Designing a minibinder against an Amycolatopsis DUF2846 protein

The target is a DUF2846 domain-containing protein from Amycolatopsis, possibly just one domain of it. The site lies across several beta strands and their neighbouring loops, a surface that mixes aromatic, small and charged residues.

Target sequence: MTDTSEVRPLEPRQLKWSARRKLRKARREGRTGLLAYAVIPSSNRNGYRYLRFVYVREGRRQLYAGSVDDRSVRWVDLPPGTHRLDFVVSGAGKEVALHREITLEPRQVLVSWCYTTYSVKPFDRHPRPNRWYIGVLDPPPREG

Starting binder, 64 residues: MPNYNLPDNGVPKFTLKSGKIATVYVISSDDKKPPKVYVELDAKVRRLTKEQANRFLAKRGVVQ

Backbone model:
């Protein structure tokens, strides 16, 4: 069974409420960084054999890691500049990575979230690819 | 017993004396709660505490 990932354009209104709250906070504070989370469908199957893990890394540094048991949104400060990032879905002896070079200007926010391919049926013959939503958001206009 | 200093959030990998790779997923999003830790070996995932994950690695031996 092939495990694959695809990227879709990010629309800010797609963000879940807790992500939007953290984004607003980061913007108020003038921060540059990564806002990351994962949407991992619940499973009716018991056992950790079917767990999917989602992570974002820069080289050997793990910026974000998420699982079905922790779906919280994470903020990570990143400096402005060019970042070579890996967007990874792992678990059950499989690992699928996307590699992207992303440039951040001051106060920009890289948003990254993933809807995993995890199937609630153990013998799904037509698995969907992992869906990543990745985008760089500009800061709002500054006012005194 | 060796202490592998597992991170508060990350996915370190360890080569074991058997030659196999143990992947440790350490997941934390709340400073008030301990991180959730999972160890994957032989395509099987076990949820453990950090201390248990350290013992899991120590029992099998990490090559460094």

All structures and outcomes here are computed rather than measured, and reflect how a model judges each variant's interface. Each variant is made from the best design so far, the current lead. At first that is the starting binder, which has no reliable placement on the target.

Variant 1. Due to N9D and E40A, the predicted interaction is undermined. One swap adds a negative charge to a binder loop and the other removes one from its third strand. Neither design docks convincingly, so no contacts explain the loss, and both swaps are dropped.

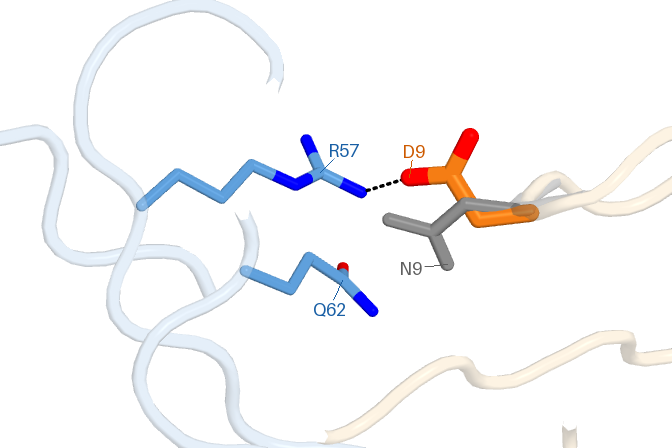
N9D near target R57 and Q62, with the old binder laid onto the new pose, the old side chain gray, the new one orange and target residues blue. Dashes in these pictures mark polar contacts in a single prediction; the text counts only contacts that most of the models share.

Variant 2. Carrying K44M, the binder is predicted to bind much like the current lead. The methionine, on the fourth strand, rests against target R49, where a lysine might be repelled. That contact brings no clear benefit, and K44 stays.

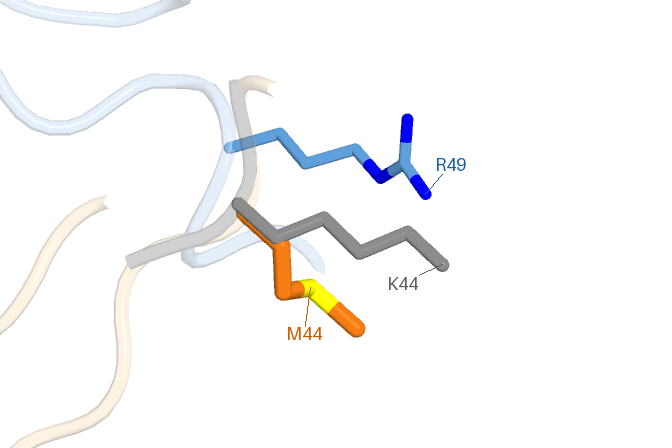
K44M beside target R49.

Variant 3. The swap is K36G, and the computed verdict is destabilizing for binding. Glycine removes a side chain from the third strand and may loosen the binder's sheet, but with no trustworthy pose before or after, that is a guess. The lead is unchanged.

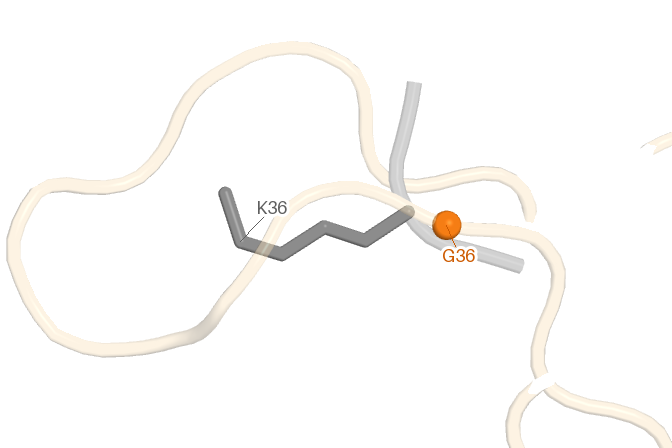
K36G, with the old binder laid onto the new pose and no target residue near enough to draw.

Variant 4. Due to Y25E and K36R, the modelled interaction weakens. The second strand trades an aromatic ring for a carboxylate, while the third keeps its positive charge. The binder still finds no settled position, so neither swap can be singled out, and neither is kept.

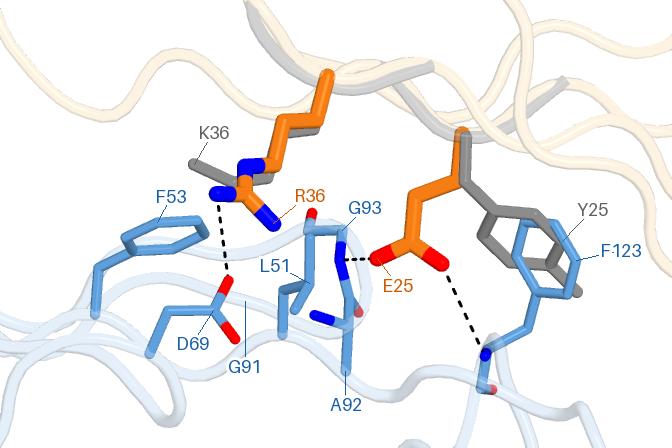
Y25E and K36R near target L51, F53, D69 and G91, with the old binder overlaid on the new pose.

Variant 5. Carrying Y25E and K44F, the binder is expected to bind worse than the current lead, and it is set aside. Again there are no dependable contacts to read. Y25E is common to this loss and the previous one, which is suggestive, but each time it has a companion.

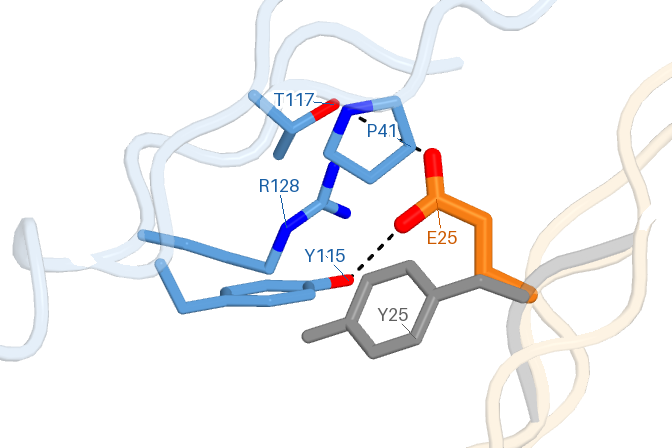
Y25E near target P41, Y115, T117 and R128, with the old binder overlaid on the new pose.

Variant 6. For V45S, the predicted verdict is strongly stabilizing for binding. The binder now takes a definite pose, in which S45, on the fourth strand, makes a backbone-to-backbone hydrogen bond with target R49 and lies against target L51 and F53. Valine has the same backbone groups, so the likely advantage is size: a small, unbranched side chain may let the two main chains meet. This becomes the current lead.

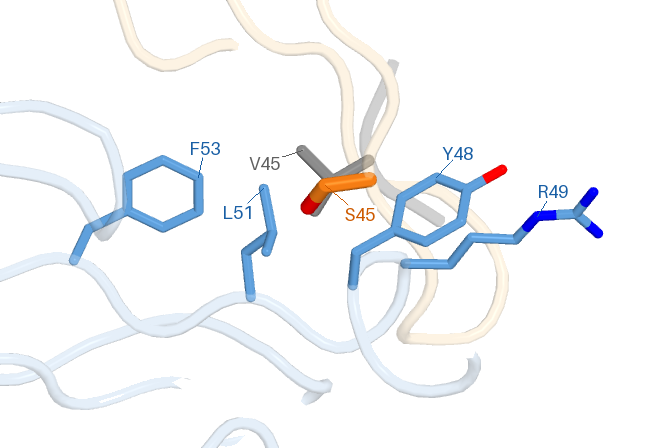
V45S among target Y48, R49, L51 and F53.

Variant 7. With N5K, the predicted interaction is undisturbed. This loop position makes no lasting contact with the target as either asparagine or lysine. Elsewhere, binder K36 comes to touch target D69, to no evident advantage, and the swap is not kept.

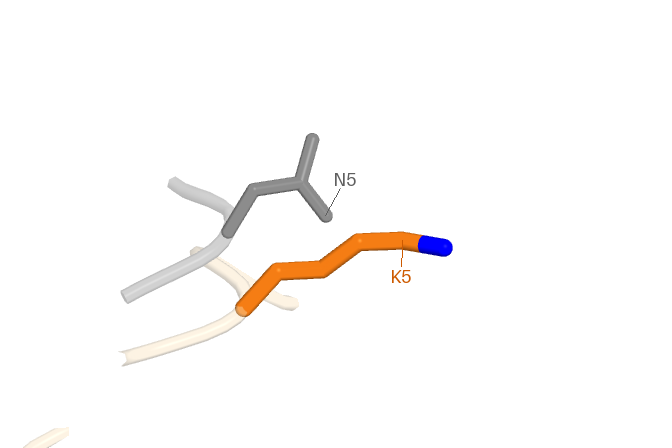
N5K, with no target residue near enough to draw.

Variant 8. Carrying Y38H and A43T, the binder is predicted to bind far worse than the current lead. In the lead, Y38 on the third strand covers target L51, F53 and S67 and hydrogen-bonds to that serine, while loop residue A43 sits against target Y50 and A92. The variant loses its defined pose. A smaller, more polar histidine may cover that patch poorly, or a branched threonine may crowd the loop; both are discarded.

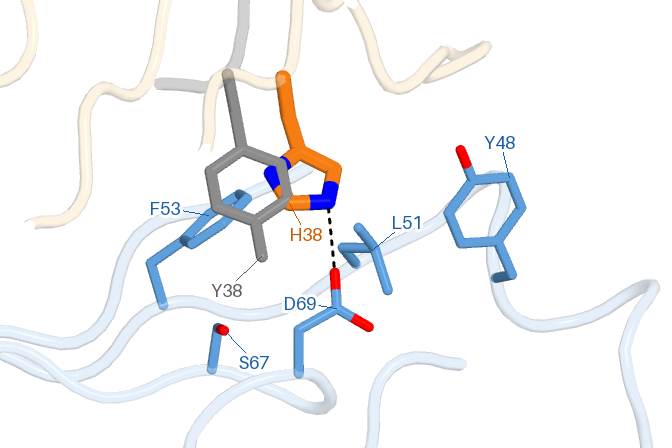
Y38H with target Y48, L51, F53, S67 and D69.

Variant 9. The swap is E40D, and the modelled effect on binding is severely destabilizing. From the third strand, E40 touches target G91 and hydrogen-bonds to the backbone of target A92 and G93. With aspartate, the binder can no longer be placed reliably. The charge is the same but the side chain is one methylene shorter, which suggests that reach matters. E40 stays.

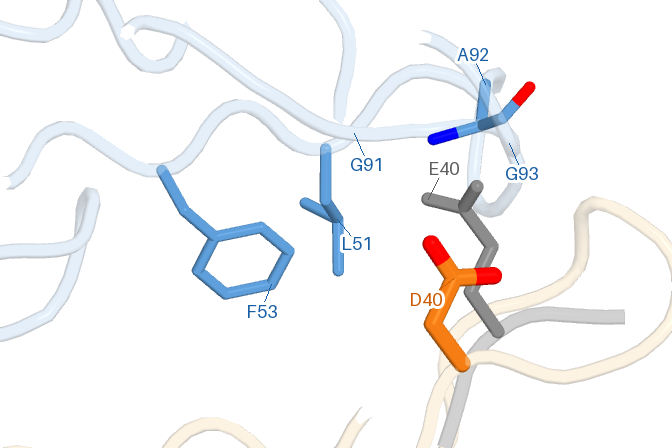
E40D with target L51, F53, G91, A92 and G93.

Variant 10. Due to V11Y and D30N, the predicted interaction is reinforced. Both lie in binder loops. Y11 keeps valine's contact with target Y55 and extends to target E95, while N30 replaces a salt bridge to target R74 with a hydrogen bond. The backbone of binder G10 also gains hydrogen bonds to target Y55 and Q62, and binder Y25 meets target Y55. The larger ring may help seat its loop, but the credit cannot be divided. Both swaps enter the lead.

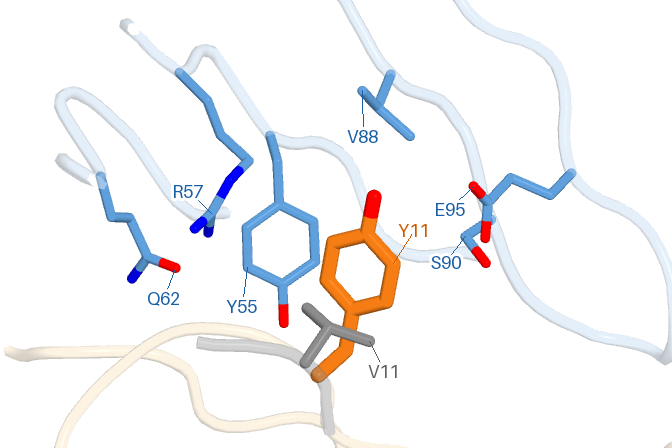
V11Y with target Y55, R57, Q62 and E95.

Variant 11. Carrying Y11F, the binder is expected to bind worse than the current lead. Without its hydroxyl, the ring stays on target Y55 but leaves E95 for the more hydrophobic F53 and A65. Binder G10 loses its hydrogen bonds, and binder Y25 parts from target Y55. The hydroxyl seems to hold the ring in a position that suits the whole loop, and Y11 is retained.

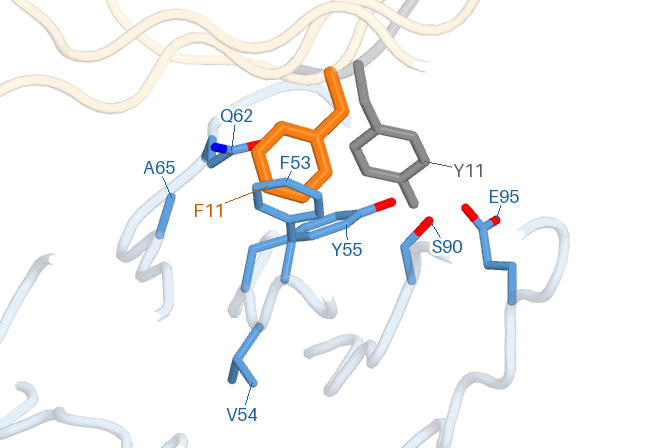
Y11F with target F53, Y55, A65 and E95.

Variant 12. For I27F with S45V, the computed verdict is strongly destabilizing for binding. In the lead, I27 on the second strand lies across target F53, Y55, A65, G66, S67 and D70, and S45 bonds to the backbone of target R49. The variant has no credible pose. Extra bulk at either position could be responsible, and neither swap goes forward.

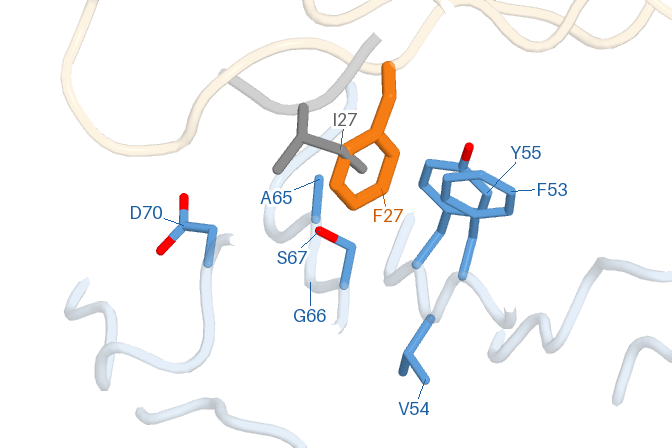
I27F with target F53, Y55, A65, G66, S67 and D70.

Variant 13. With S29T and A43M, the modelled interaction is essentially undisturbed. Binder S29 only grazes target D70 and R74 from its loop, and threonine makes no consistent contact. M43 touches target Y50 and A92 just as alanine does. Binder Y25 stops packing against target G91, and binder K36 leaves target D69 and D70, apparently at little cost. The lead stays as it is.

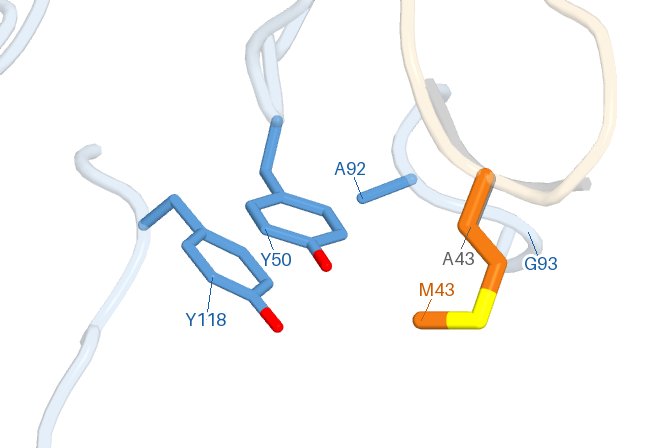
A43M with target Y50, A92, G93 and Y118.

Variant 14. Carrying S45V alone, the binder is predicted to bind far worse than the current lead. Valine touches target Y48 and L51 but loses F53 and the backbone hydrogen bond to R49. Binder R47 picks up target Y48, while binder Y25, N30 and K36 each lose some packing. This supports the idea that a branched side chain holds the main chains apart, and it could by itself account for variant 12. S45 stays.

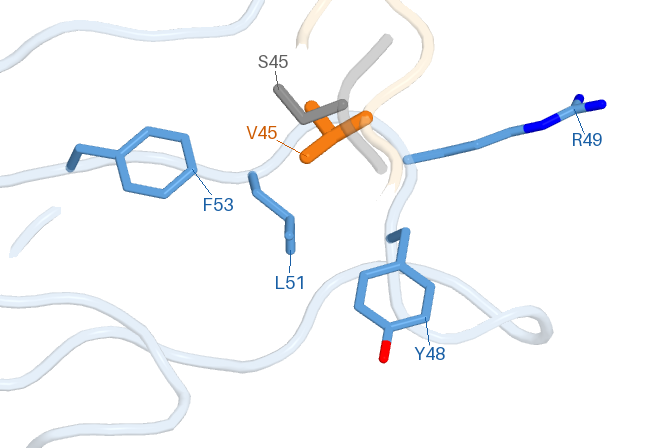
S45V among target Y48, R49, L51 and F53.

Variant 15. The swap is N9M, and the predicted verdict is stabilizing for binding. Asparagine in this loop touches only target Q62, whereas methionine also reaches Y64 and A65. Binder Y11 trades its contact with target E95 for a hydrogen bond to target R57. Binder G10 loses its bond to target Q62, and binder Y25 its packing against target G91, but the added nonpolar contact plausibly outweighs both. M9 joins the lead.

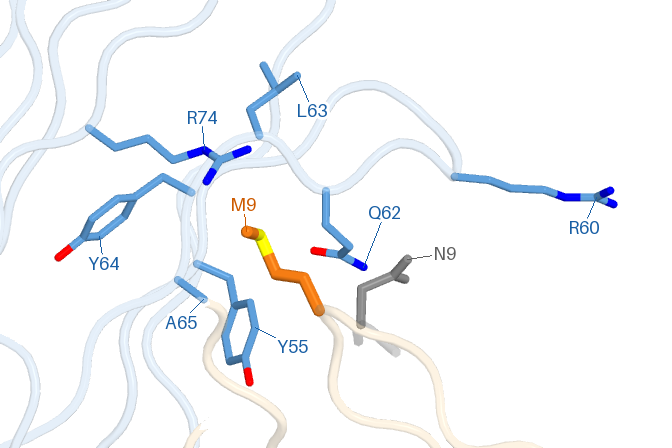
N9M with target Q62, L63, Y64 and A65.

Variant 16. With A43R and K44E, the computed interaction is little changed. R43 keeps target A92 but gives up Y50. Where K44 lies against target Y48 and Y50, E44 lies against R49 and Y50 and hydrogen-bonds to the latter. A loss and a gain may cancel, or both positions may simply be tolerant. Neither swap is adopted.

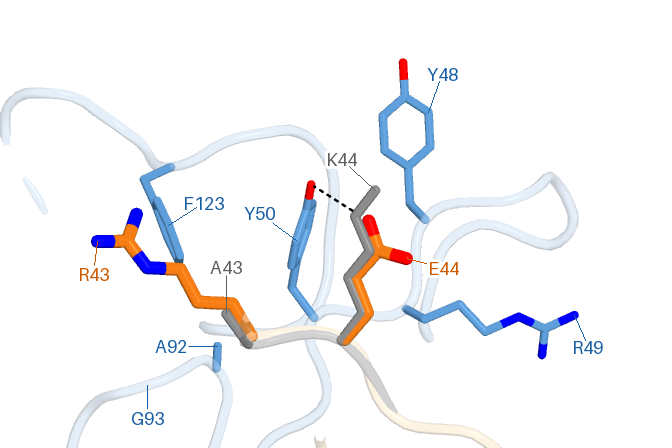
A43R and K44E with target Y48, R49, Y50 and A92.

Variant 17. Carrying Y25M, the binder is expected to bind much worse than the current lead. The tyrosine nestles against target F53, Y55 and S90, and hydrogen-bonds to S90 and the G91 backbone. Methionine still touches the target's two rings, along with A65, but makes neither bond. Binder G10, V26 and I27 also lose their hold on target Y55, and binder K44 comes close to the like charge of target R49. Hydrophobic contact alone appears insufficient here, and Y25 stays.

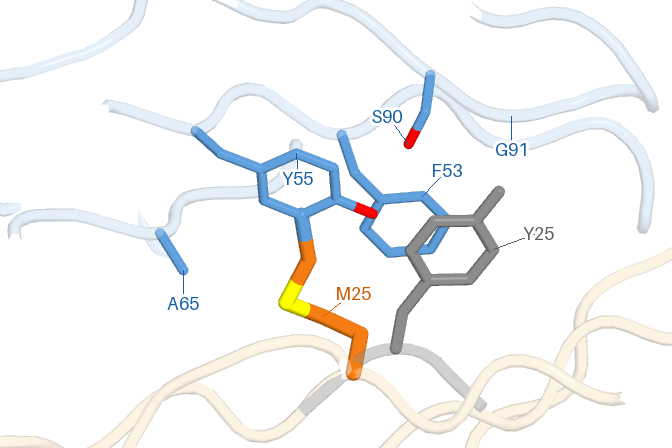
Y25M with target F53, Y55, A65, S90 and G91.

Variant 18. For I27F alone, the modelled verdict is destabilizing for binding. In the current lead, isoleucine contacts target Y55, A65, G66 and S67. Phenylalanine keeps the small residues but exchanges Y55 for F53; binder Y38 stops packing against target S67, while binder Y11 regains target E95. The ring probably fits this shallow surface less well and disturbs its neighbours. I27 is retained.

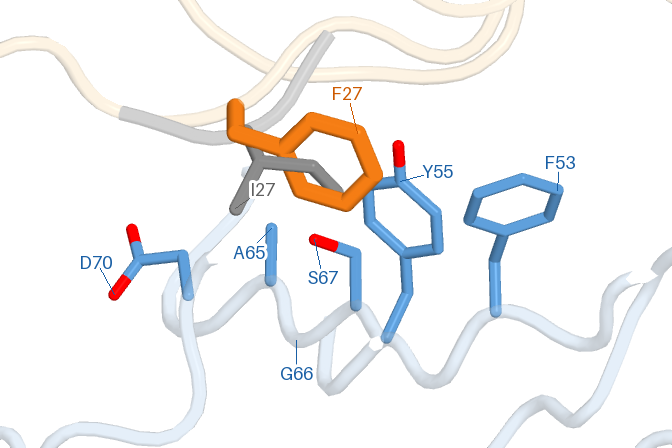
I27F beside target F53, Y55, A65, G66 and S67.

Variant 19. Due to E40M, the predicted interaction is badly undermined. Methionine still touches target G91 but cannot replace the carboxylate's hydrogen bonds to the A92 and G93 backbone. Binder A43 also comes away from target Y50 and A92, and new contacts from binder Y11 and S45 do not compensate. Taken with E40D, this suggests the position needs both length and a good hydrogen-bond acceptor. E40 stays.

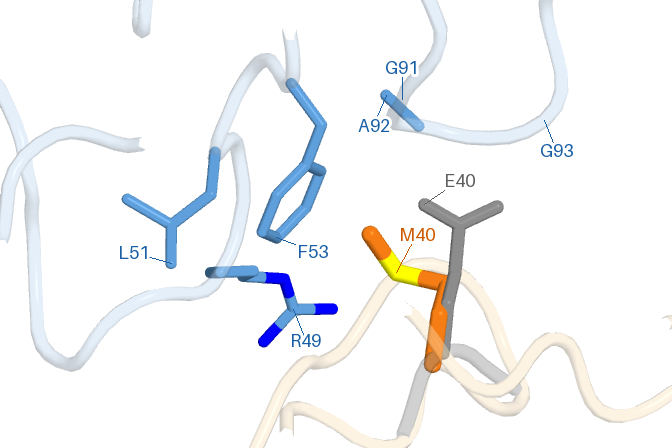
E40M with target F53, G91, A92 and G93.

The best design overall is variant 15, which carries N9M, V11Y, D30N and V45S. Its interface is modelled with confidence, and it is predicted to bind far better than the start.

Final binder: MPNYNLPDMGYPKFTLKSGKIATVYVISSNDKKPPKVYVELDAKSRRLTKEQANRFLAKRGVVQ

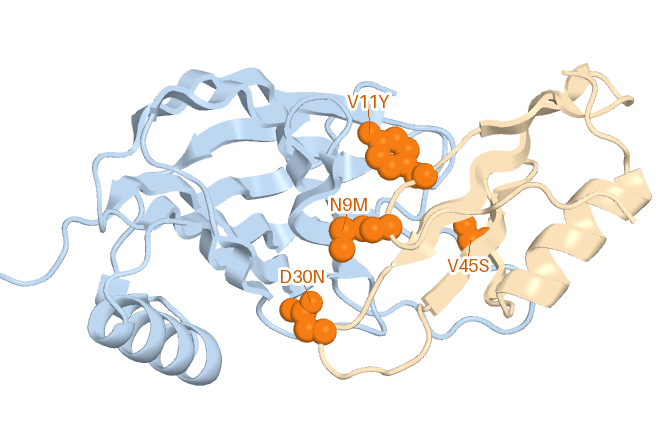
The final complex, with the target pale blue, the binder pale orange and the side chains that differ from the start as orange spheres.

The predictions favor a binder that covers the target's L51, F53 and Y55 and secures that patch with hydrogen bonds, several of them to the target's backbone. At binder position 45 they favor a small serine, which seems to allow main-chain pairing with target R49. At 40 they favor glutamate, reaching the backbone of target A92 and G93, and at 25 a tyrosine, with its ring on the aromatic patch and its hydroxyl toward target S90 and G91.

Around these, the preferred binder residues are tyrosine at 11, against target Y55 and R57, isoleucine at 27, over target A65 to S67, and methionine at 9, extending to target Y64 and A65. Binder Y38 looks important and N30 is compatible with target R74, though neither is tested alone. Binder K13 forms a salt bridge with target E95, but is never varied. Positions 5, 29, 43 and 44 accept some swaps without predicted gain.

The swaps to avoid, by these predictions, often look conservative: valine for serine at 45, aspartate for glutamate at 40, phenylalanine for tyrosine at 11 or for isoleucine at 27. Methionine is also disfavored at 25 and 40, where it keeps some packing but gives up the hydrogen bonds.